Antibody variants against ribosomal protein uL30m

The target is large ribosomal subunit protein uL30m from Pezizomycotina.

Target sequence: MSYFRITLTRSGIGMPKRTQGVLKALGLRHRMTTVFYPVTPEVAGQIMRVKELVTVQEVDKPLTKSEVRAERRPDPGFYLESAAPRG

Starting antibody Fv, numbered sequentially along each chain: VH: EVQLVQSGAEVKKPGASVKVSCKASGYTFIIYETHWVRQAPGQGLEWIGYILPILRETTYARKFQGRVTMTADTSTSTVYMELSSLRSEDTAVYYCARDREIFRMDLAYWGQGTLVTVSS VL: DVQVTQSPSSLSASVGDRVTITCRSSQSALDIYGVNKLSWYLHKPGKAPQLLIYEASNRLSGVPDRFSGSGSGTDFTLTISSLQPEDFATYYCQQVKNDRITFGQGTKVEIK

In silico complex, binder last:
């Protein structure tokens, strides 16, 4: 079973109510929120309605919110006597 | 790796139909649009339309509406483009192409092209 | 219907030249989210077209940095900062509007 990985890359604020309703139904509230849904015609139809606001990847399995957050964490570094650089 | 392999060259008479195939591999076929673009000799690129298999949706350029039909066979990951009522000006190389990313309509992956010749 | 016109229709240039090709559309390429839905392609005889630039200014991975795209709305430019022997080809801009694609008529770049 494949999943759509859907990330809101642009804010839905200021978009038509229909567009905001689809984002809400998908659980895409804030920019960079990532959600996972099975690859189905129904989900593909919803994504198509908001396609310009999201990026979509196909993945083998869904990740939890903490797992998504862990992917985005900068690599920890060790530096003598100084703070690690932030990217 | 993403590959699109098209069927071989065709020679047709005016008034006939042609059906060109495009076999996809290296990606999940049904979630990407497959587009068709042609180039007649001495002419520029001309978009024909696309099919999105997961939604069973097609969109055709106005010029081709009524003469073109696109279908997909999900079991073989193959798209077909059928153009009917052929005229000499339909002589062209026909390409299938895939979106760069889902729903973006930037055509990053292309088939090798299929020459269709319409001659009396 | 969207009309997309490129200028010039053809040009002759030497290796090392800076080349500028323009693309003008009868309708804005900006979508309702502020993205310019305009792309640039390179096409050589006997080969499939190659995507160079998407969304007006983003180079596709593997495209050399001598290619750059700029512009917004109805007017766009492809610039080749230092023409190389492999760059002699026909270039097309492409717009997406209302789920339809329109190509420009092409600009042929020939060796001088």
């Amino acid at each position: 079973m494949s999943y759509f990985r859907i990330t809101l890359t642009r804010s839905g604020i200021g978009m038509p109510k229909r567009t905001q309703g689809v984002l809400k139904a998908l659980g895409l509230r804030h920019r960079m929120t990532t959600v996972f849904y099975p690859v189905t015609p129904e989900v593909a139809g919803q994504i198509m309605r908001v396609k310009e606001l999201v990026t979509v990847q196909e993945v083998d399995k869904p990740l939890t919110k903490s797992e998504v957050r862990a992917e985005r964490r900068p690599d920890p570094g060790f530096y003598l006597e100084s703070a690690a650089p932030r990217g | 790796e993403v590959q699109l392999v098209q069927s071989g060259a065709e020679v047709k008479k005016p008034g006939a139909s042609v059906k060109v195939s495009c076999k996809a591999s290296g990606y999940t076929f049904i979630i990407y649009e497959t587009h068709w673009v042609r180039q007649a000799p001495g002419q520029g690129l001309e978009w024909i339309g696309y099919i999105l298999p997961i939604l069973r949706e097609t969109t055709y350029a106005r010029k081709f509406q009524g003469r073109v039909t696109m279908t997909a066979d999900t079991s073989t990951s193959t798209v077909y483009m059928e153009l009917s009522s052929l005229r000499s000006e339909d002589t062209a190389v026909y390409y299938c192409a895939r979106d760069r990313e889902i729903f973006r309509m930037d055509l990053a992956y292309w088939g090798q092209g299929t020459l269709v010749t319409v001659s009396s | 219907d969207v009309q997309v016109t490129q200028s010039p229709s053809s040009l002759s240039a030497s290796v090392g030249d800076r080349v500028t090709i323009t693309c003008r559309s009868s309708q804005s390429a900006l979508d309702i989210y502020g993205v310019n839905k305009l792309s640039w392609y390179l096409h050589k005889p006997g080969k499939a077209p190659q995507l160079l630039i998407y969304e007006a200014s983003n180079r596709l991975s593997g495209v050399p940095d001598r290619f750059s795209g700029s512009g917004s709305g109805t007017d766009f430019t492809l610039t080749i900062s230092s023409l190389q022997p492999e760059d002699f080809a026909t270039y097309y801009c492409q717009q997406v509007k209302n789920d339809r694609i329109t190509f420009g008529q092409g600009t042929k770049v020939e060796i001088k």

All structures and binding effects described here are computed, not measured.

1. Problem: Heavy-chain Arg104 hydrogen-bonds to the backbone of target Lys51 and Val54. How does Arg104Met affect binding strength? Solution: Predicted binding strength decreases, so the start remains the working design. Methionine only grazes those residues. Its side chain cannot donate hydrogen bonds to backbone carbonyls, which probably explains the loss.

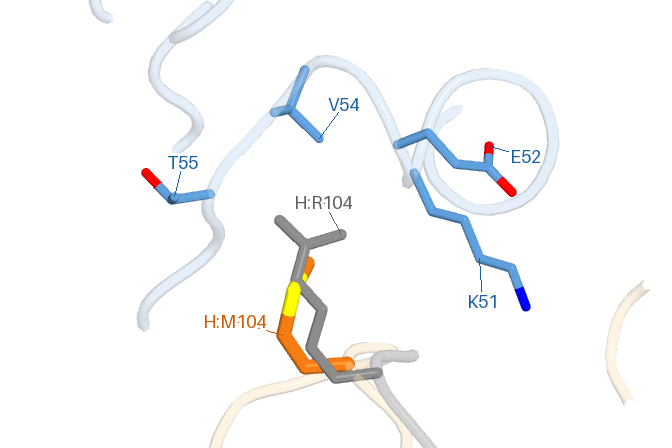
Heavy-chain Arg104Met beside target Lys51 and Val54, with the old side chain gray, the new one orange and target residues blue. Here and below, any dashes link polar atoms that lie close in one sampled model; a bond that most other predictions lack is treated as absent in the text.

2. Problem: Heavy-chain Ile102 rests against target Val56, and heavy-chain Phe103 against target Ile47, Met48 and Lys51. Is Ile102Leu with Phe103Arg favourable or unfavourable? Solution: Strongly unfavourable in the prediction, and the pair is dropped. No reliable binding pose emerges. A charge on this largely nonpolar helix face may be costly, but the swaps are not tested separately.

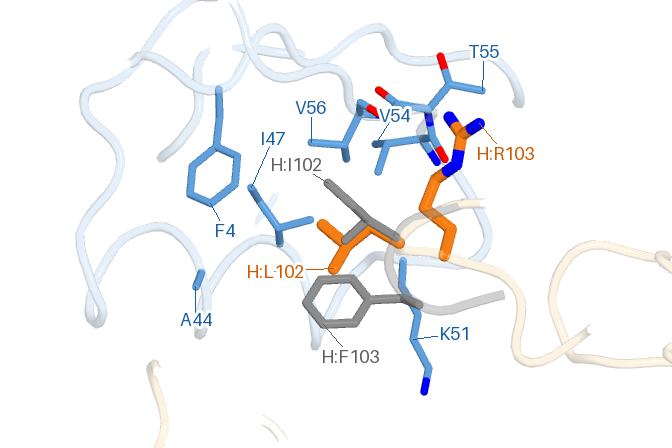
Heavy-chain Ile102Leu and Phe103Arg, laid onto the earlier pose near target Ile47, Lys51 and Val56.

3. Problem: Light-chain Tyr33 touches target Met15, Glu52 and Leu53, and its backbone hydrogen-bonds to target Arg10. What happens to affinity with Tyr33Glu? Solution: Predicted affinity holds steady, and tyrosine stays. Glutamate lies against target Arg10, while heavy-chain Leu55 reaches target Met48. The ring's contacts appear to be replaceable.

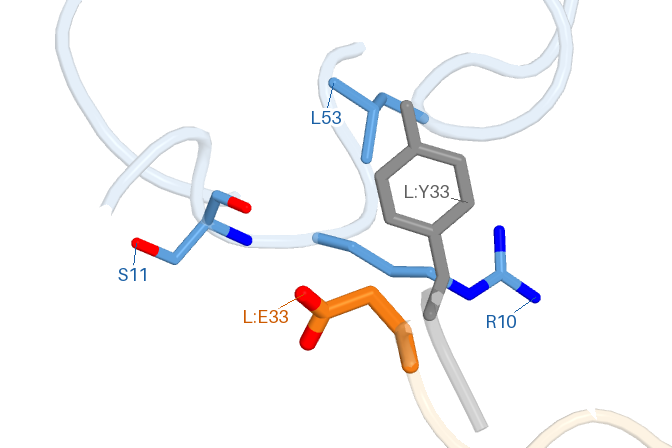
Light-chain Tyr33Glu near target Arg10 and Leu53, with the old binder laid onto the new pose.

4. Problem: Heavy-chain Ile54 contacts target Thr40, Pro41 and Ala44, while heavy-chain Leu55 covers target Pro41, Ala44 and Gly45. What is the expected effect of Ile54Met with Leu55Phe? Solution: They are expected to diminish binding greatly, and neither is kept. The antibody cannot be placed with confidence. This stretch of small target residues may fit too closely to admit longer or bulkier side chains.

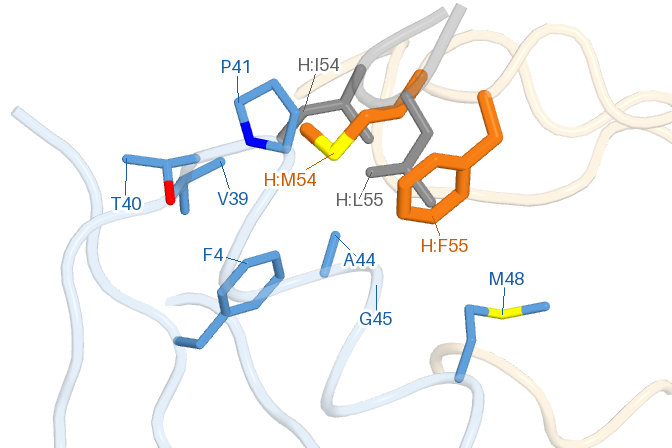
Heavy-chain Ile54Met and Leu55Phe beside target Thr40, Pro41, Ala44 and Gly45.

5. Problem: Heavy-chain Arg104 bonds to the target backbone at Lys51 and Val54. How does Arg104Trp affect binding strength? Solution: Computed binding strength decreases, and arginine stays. Tryptophan merely brushes target Arg10 and Val54, although heavy-chain Leu55 gains contact with target Met48. As with methionine, bulk seems a poor substitute for arginine's hydrogen bonds.

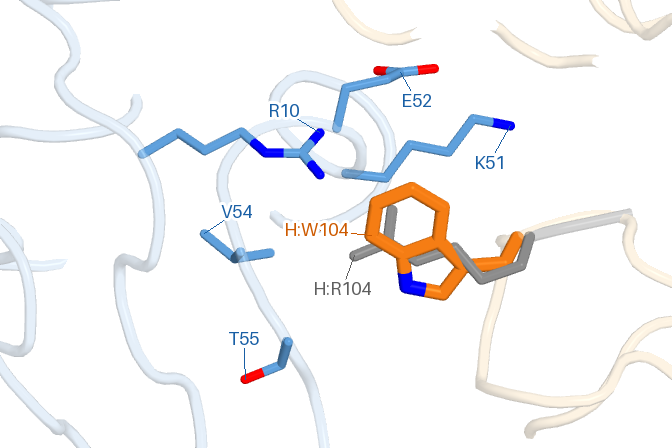
Heavy-chain Arg104Trp near target Arg10, Lys51 and Val54.

6. Problem: Heavy-chain Met105, in CDR-H3, has no stable contact with the target. Is Met105Ser favourable or unfavourable? Solution: Favourable in the prediction, and it enters the working design. Serine makes no lasting contact either, but heavy-chain Ile102 now reaches target Gln57, heavy-chain Phe103 target Ala44, and light-chain Tyr33 target Thr19. A smaller residue may let the loop settle more closely.

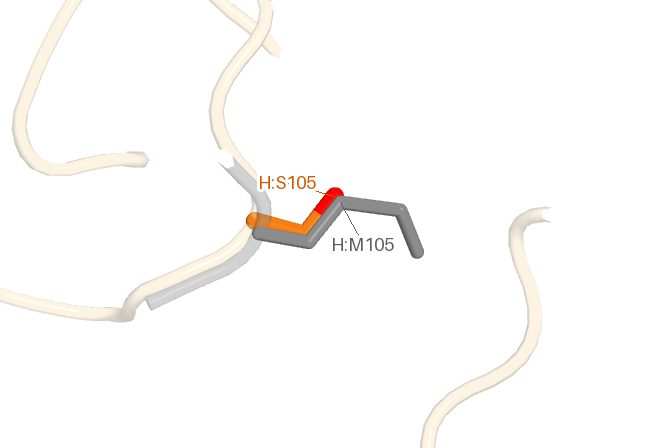
Heavy-chain Met105Ser, with no target residue close enough to draw.

7. Problem: Heavy-chain Leu52 and Glu57, in CDR-H2, each graze target Met48. What happens to affinity with Leu52Asp and Glu57Pro? Solution: Predicted affinity falls sharply, and both are discarded. There is no dependable pose to interpret. Aspartate may be hard to bury, or proline may distort the loop carrying heavy-chain Ile54 and Leu55.

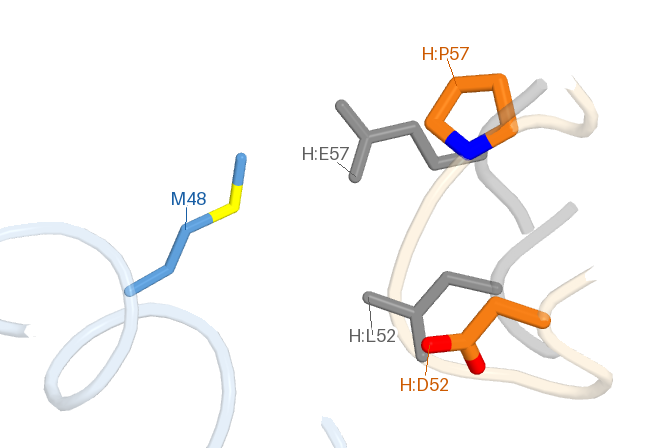
Heavy-chain Leu52Asp and Glu57Pro beside target Met48.

8. Problem: Heavy-chain Glu101 has no persistent target contact, and light-chain Val35 leans on target Arg10. What should we expect from Glu101Gln with Val35Glu? Solution: Essentially no effect on binding is expected, and neither is kept. Light-chain Glu35 adds a salt bridge to target Arg10, and heavy-chain Gln101 skims target Thr55 and Val56, while heavy-chain Ile102 loses target Gln57. The bridge may only repay the cost of stripping water from its charges.

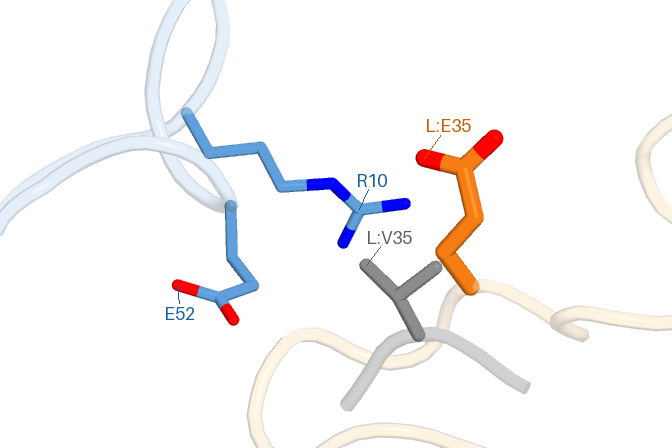
Light-chain Val35Glu near target Arg10 and Glu52.

9. Problem: Light-chain Tyr33, in CDR-L1, now lies against target Met15, Thr19, Glu52 and Leu53. How does Tyr33Gly affect binding strength? Solution: Predicted binding strength increases greatly, and the swap joins the working design. Glycine's backbone hydrogen-bonds to target Arg10. Light-chain Ile32 gains target Glu52 and heavy-chain Leu55 gains target Met48, while heavy-chain Phe103 loses target Ala44 and light-chain Val35 loses target Arg10. Glutamate also removed the ring, without benefit, so glycine's tiny size or backbone freedom may be what helps.

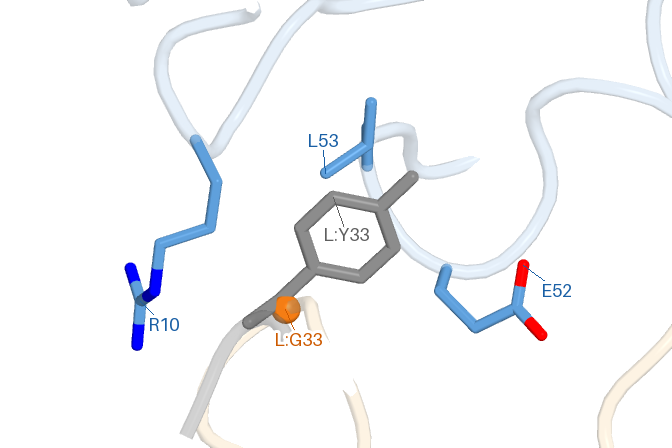
Light-chain Tyr33Gly near target Arg10, Glu52 and Leu53, with the old binder laid onto the new pose.

10. Problem: Neither heavy-chain Arg56, in CDR-H2, nor light-chain Lys97, in CDR-L3, consistently touches the target. Is Arg56Gly with Lys97Arg favourable or unfavourable? Solution: Neither; the pair looks neutral in the model and is left out. The new residues also lack steady contacts, which probably explains why little changes.

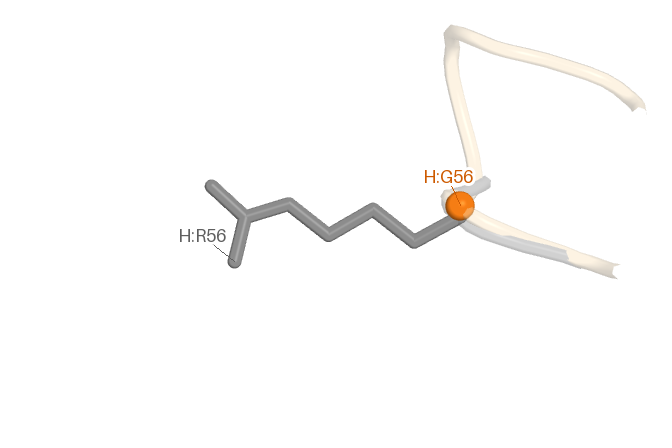
Heavy-chain Arg56Gly, with no target residue near enough to show.

11. Problem: Heavy-chain Ile54 sits on target Thr40, Pro41 and Ala44, and heavy-chain Ile102 now on target Phe4 and Val56. What happens to affinity with Ile54Met and Ile102Thr? Solution: Modelled affinity falls steeply, so both isoleucines stay. Methionine trades target Ala44 for Val39, and threonine has no steady hold on the target. The backbone bond to target Arg10 passes from light-chain Gly33 to Ile32. Poorer nonpolar packing is the likely cause, though this round cannot divide the blame.

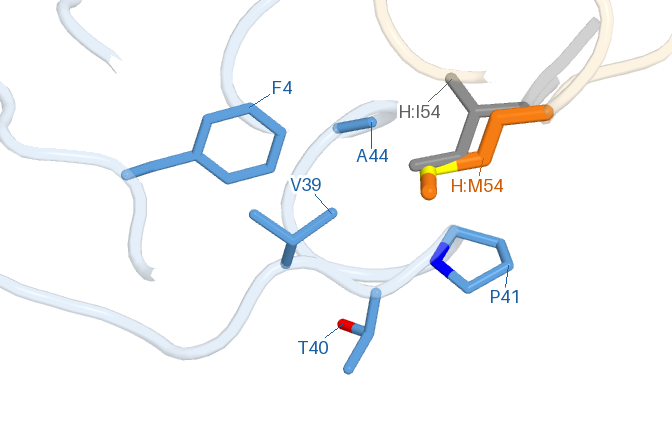
Heavy-chain Ile54Met beside target Val39, Thr40, Pro41 and Ala44.

12. Problem: Heavy-chain Ile102 touches target Phe4 and Val56, and heavy-chain Phe103 covers target Ile47, Met48 and Lys51. What is the expected effect of Ile102Leu with Phe103Gln? Solution: They are expected to diminish binding and are set aside. Leucine keeps both partners and adds target Gln57, but glutamine retains only target Met48. Heavy-chain Leu55 loses target Pro41, while light-chain Ile32 gains a backbone bond to target Glu52 and contact with Leu53. Losing the aromatic ring is the likelier cause, although neither swap is isolated.

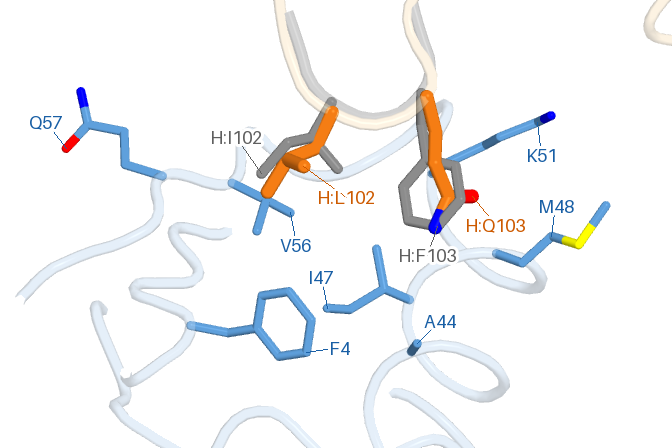
Heavy-chain Ile102Leu and Phe103Gln among target Phe4, Ile47, Met48, Lys51 and Val56.

13. Problem: Light-chain Ile32 rests on target Met15 and Glu52. How does Ile32Ser affect binding strength? Solution: Predicted binding strength is essentially unaffected, and isoleucine stays. Serine still touches target Met15, hydrogen-bonds to Glu52, and makes backbone bonds to Arg10 and Glu52. These bonds may simply replace ones otherwise made with water.

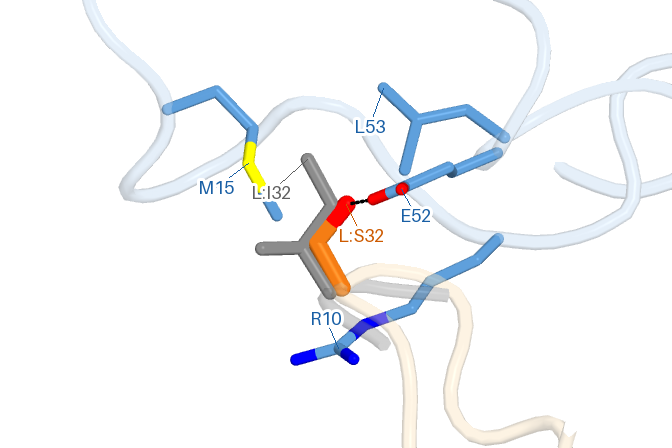
Light-chain Ile32Ser beside target Arg10, Met15 and Glu52.

14. Problem: Light-chain Lys37 forms a salt bridge with target Glu52 in the starting design but has no steady partner now. Is Lys37Glu favourable or unfavourable? Solution: Neither; it is predicted to be neutral and is not adopted. Glutamate finds no partner either, though heavy-chain Phe103 regains target Ala44 and light-chain Ile32 reaches target Leu53. The charge here seems to matter little.

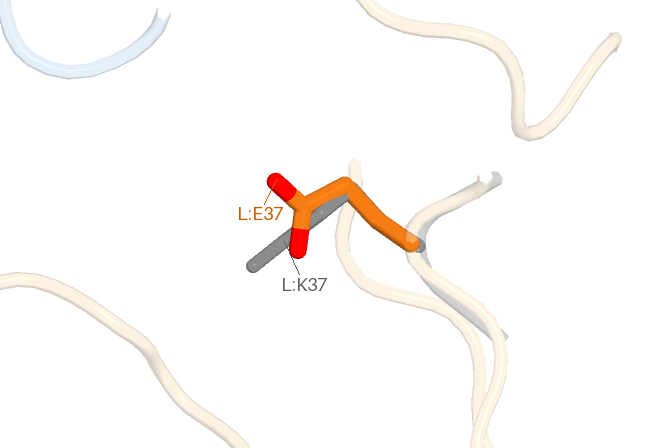
Light-chain Lys37Glu, with no target residue within drawing distance.

15. Problem: Heavy-chain Leu55 lies along target Pro41, Ala44, Gly45 and Met48. What happens to affinity with Leu55Ile? Solution: Computed affinity holds steady, and leucine stays. Isoleucine keeps target Pro41 and Ala44, while heavy-chain Leu52 takes over target Met48. That neighbour may make up for isoleucine's shorter reach.

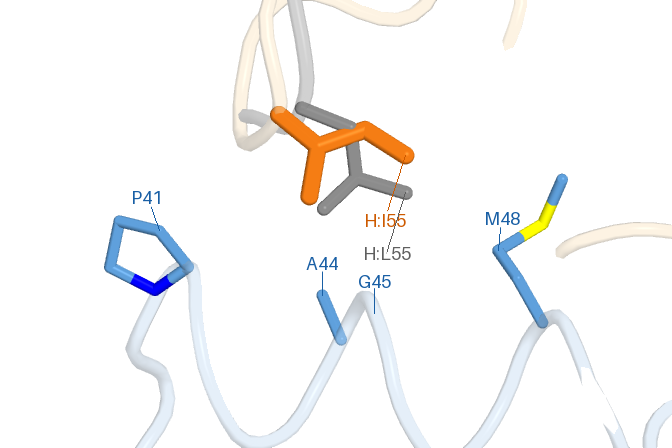
Heavy-chain Leu55Ile beside target Pro41, Ala44, Gly45 and Met48.

16. Problem: Heavy-chain Asp99 and Glu101, in CDR-H3, make no sustained target contact. What should we expect from Asp99Gly with Glu101Ser? Solution: They are expected to enhance binding, and both enter the working design. Neither new residue engages the target, but heavy-chain Ile102 gains target Glu58 and heavy-chain Phe103 gains target Ala44. Less bulk or less negative charge may seat the loop better, though neither swap can be credited alone.

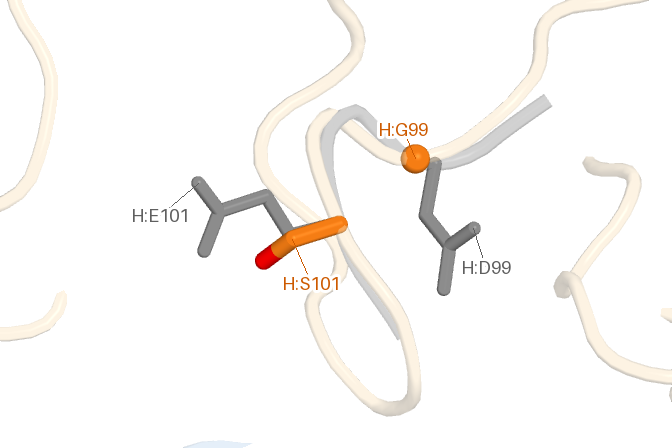
Heavy-chain Asp99Gly and Glu101Ser, with no target residue close enough to appear.

17. Problem: Light-chain Asp31 sits against target Glu52. How does Asp31Ser affect binding strength? Solution: Predicted binding strength is about the same, and aspartate stays. Serine scarcely reaches target Glu52, which now forms a salt bridge with light-chain Lys37. Exchanging like charges for opposite ones would usually help, so the contacts do not explain this result.

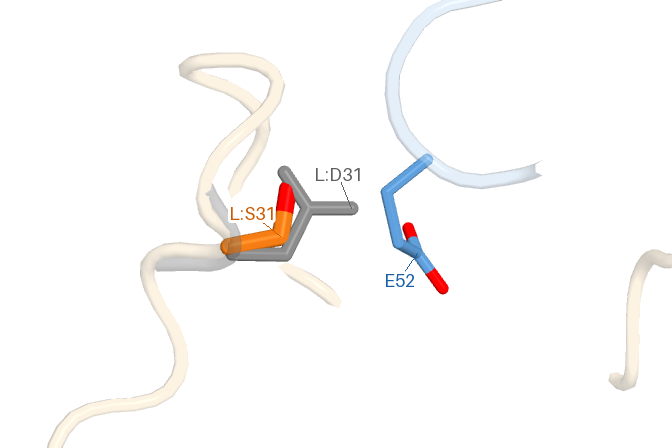
Light-chain Asp31Ser beside target Glu52.

The best design comes from round 16 and carries heavy-chain Asp99Gly, Glu101Ser and Met105Ser with light-chain Tyr33Gly. Its interface is modelled with confidence, and it is predicted to bind far better than the start.

Final sequence: VH: EVQLVQSGAEVKKPGASVKVSCKASGYTFIIYETHWVRQAPGQGLEWIGYILPILRETTYARKFQGRVTMTADTSTSTVYMELSSLRSEDTAVYYCARGRSIFRSDLAYWGQGTLVTVSS VL: DVQVTQSPSSLSASVGDRVTITCRSSQSALDIGGVNKLSWYLHKPGKAPQLLIYEASNRLSGVPDRFSGSGSGTDFTLTISSLQPEDFATYYCQQVKNDRITFGQGTKVEIK

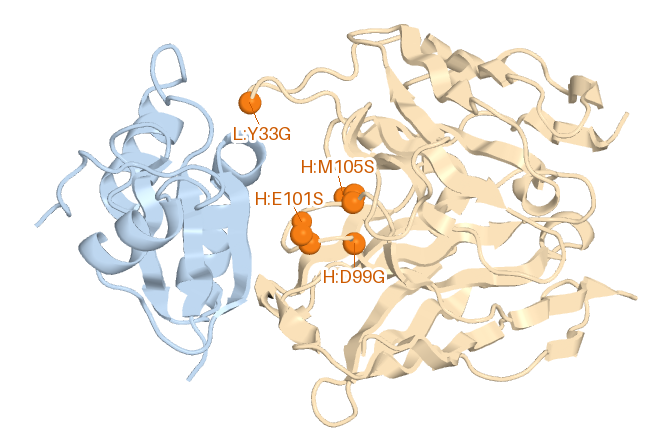
The whole final complex, with the target pale blue, the binder pale orange and side chains that differ from the start as orange spheres.

The predictions favour a nonpolar core supplied by the heavy chain. Branched aliphatic residues at heavy-chain 54 and 55 suit the target surface from Thr40 to Met48, with leucine or isoleucine serving at 55. Heavy-chain Ile102 suits the target strand around Val56, and aromatic Phe103 suits the target helix at Ile47, Met48 and Lys51. Heavy-chain 104 does best with arginine, which bonds to the target backbone. Heavy-chain Thr28 and Ile31 meet target Glu58, and light-chain Asp99 pairs with target Lys51, but their importance is untested.

Around that core, the predictions favour small residues: glycine at light-chain 33, serine at heavy-chain 105, and glycine with serine at heavy-chain 99 and 101. Extra polar bonds to target Arg10 or Glu52 bring no clear predicted gain. The changes to avoid are methionine or tryptophan at heavy-chain 104 and, judging only from paired swaps in that chain, polar residues at 102 or 103, longer or bulkier ones at 54 and 55, and aspartate at 52 with proline at 57.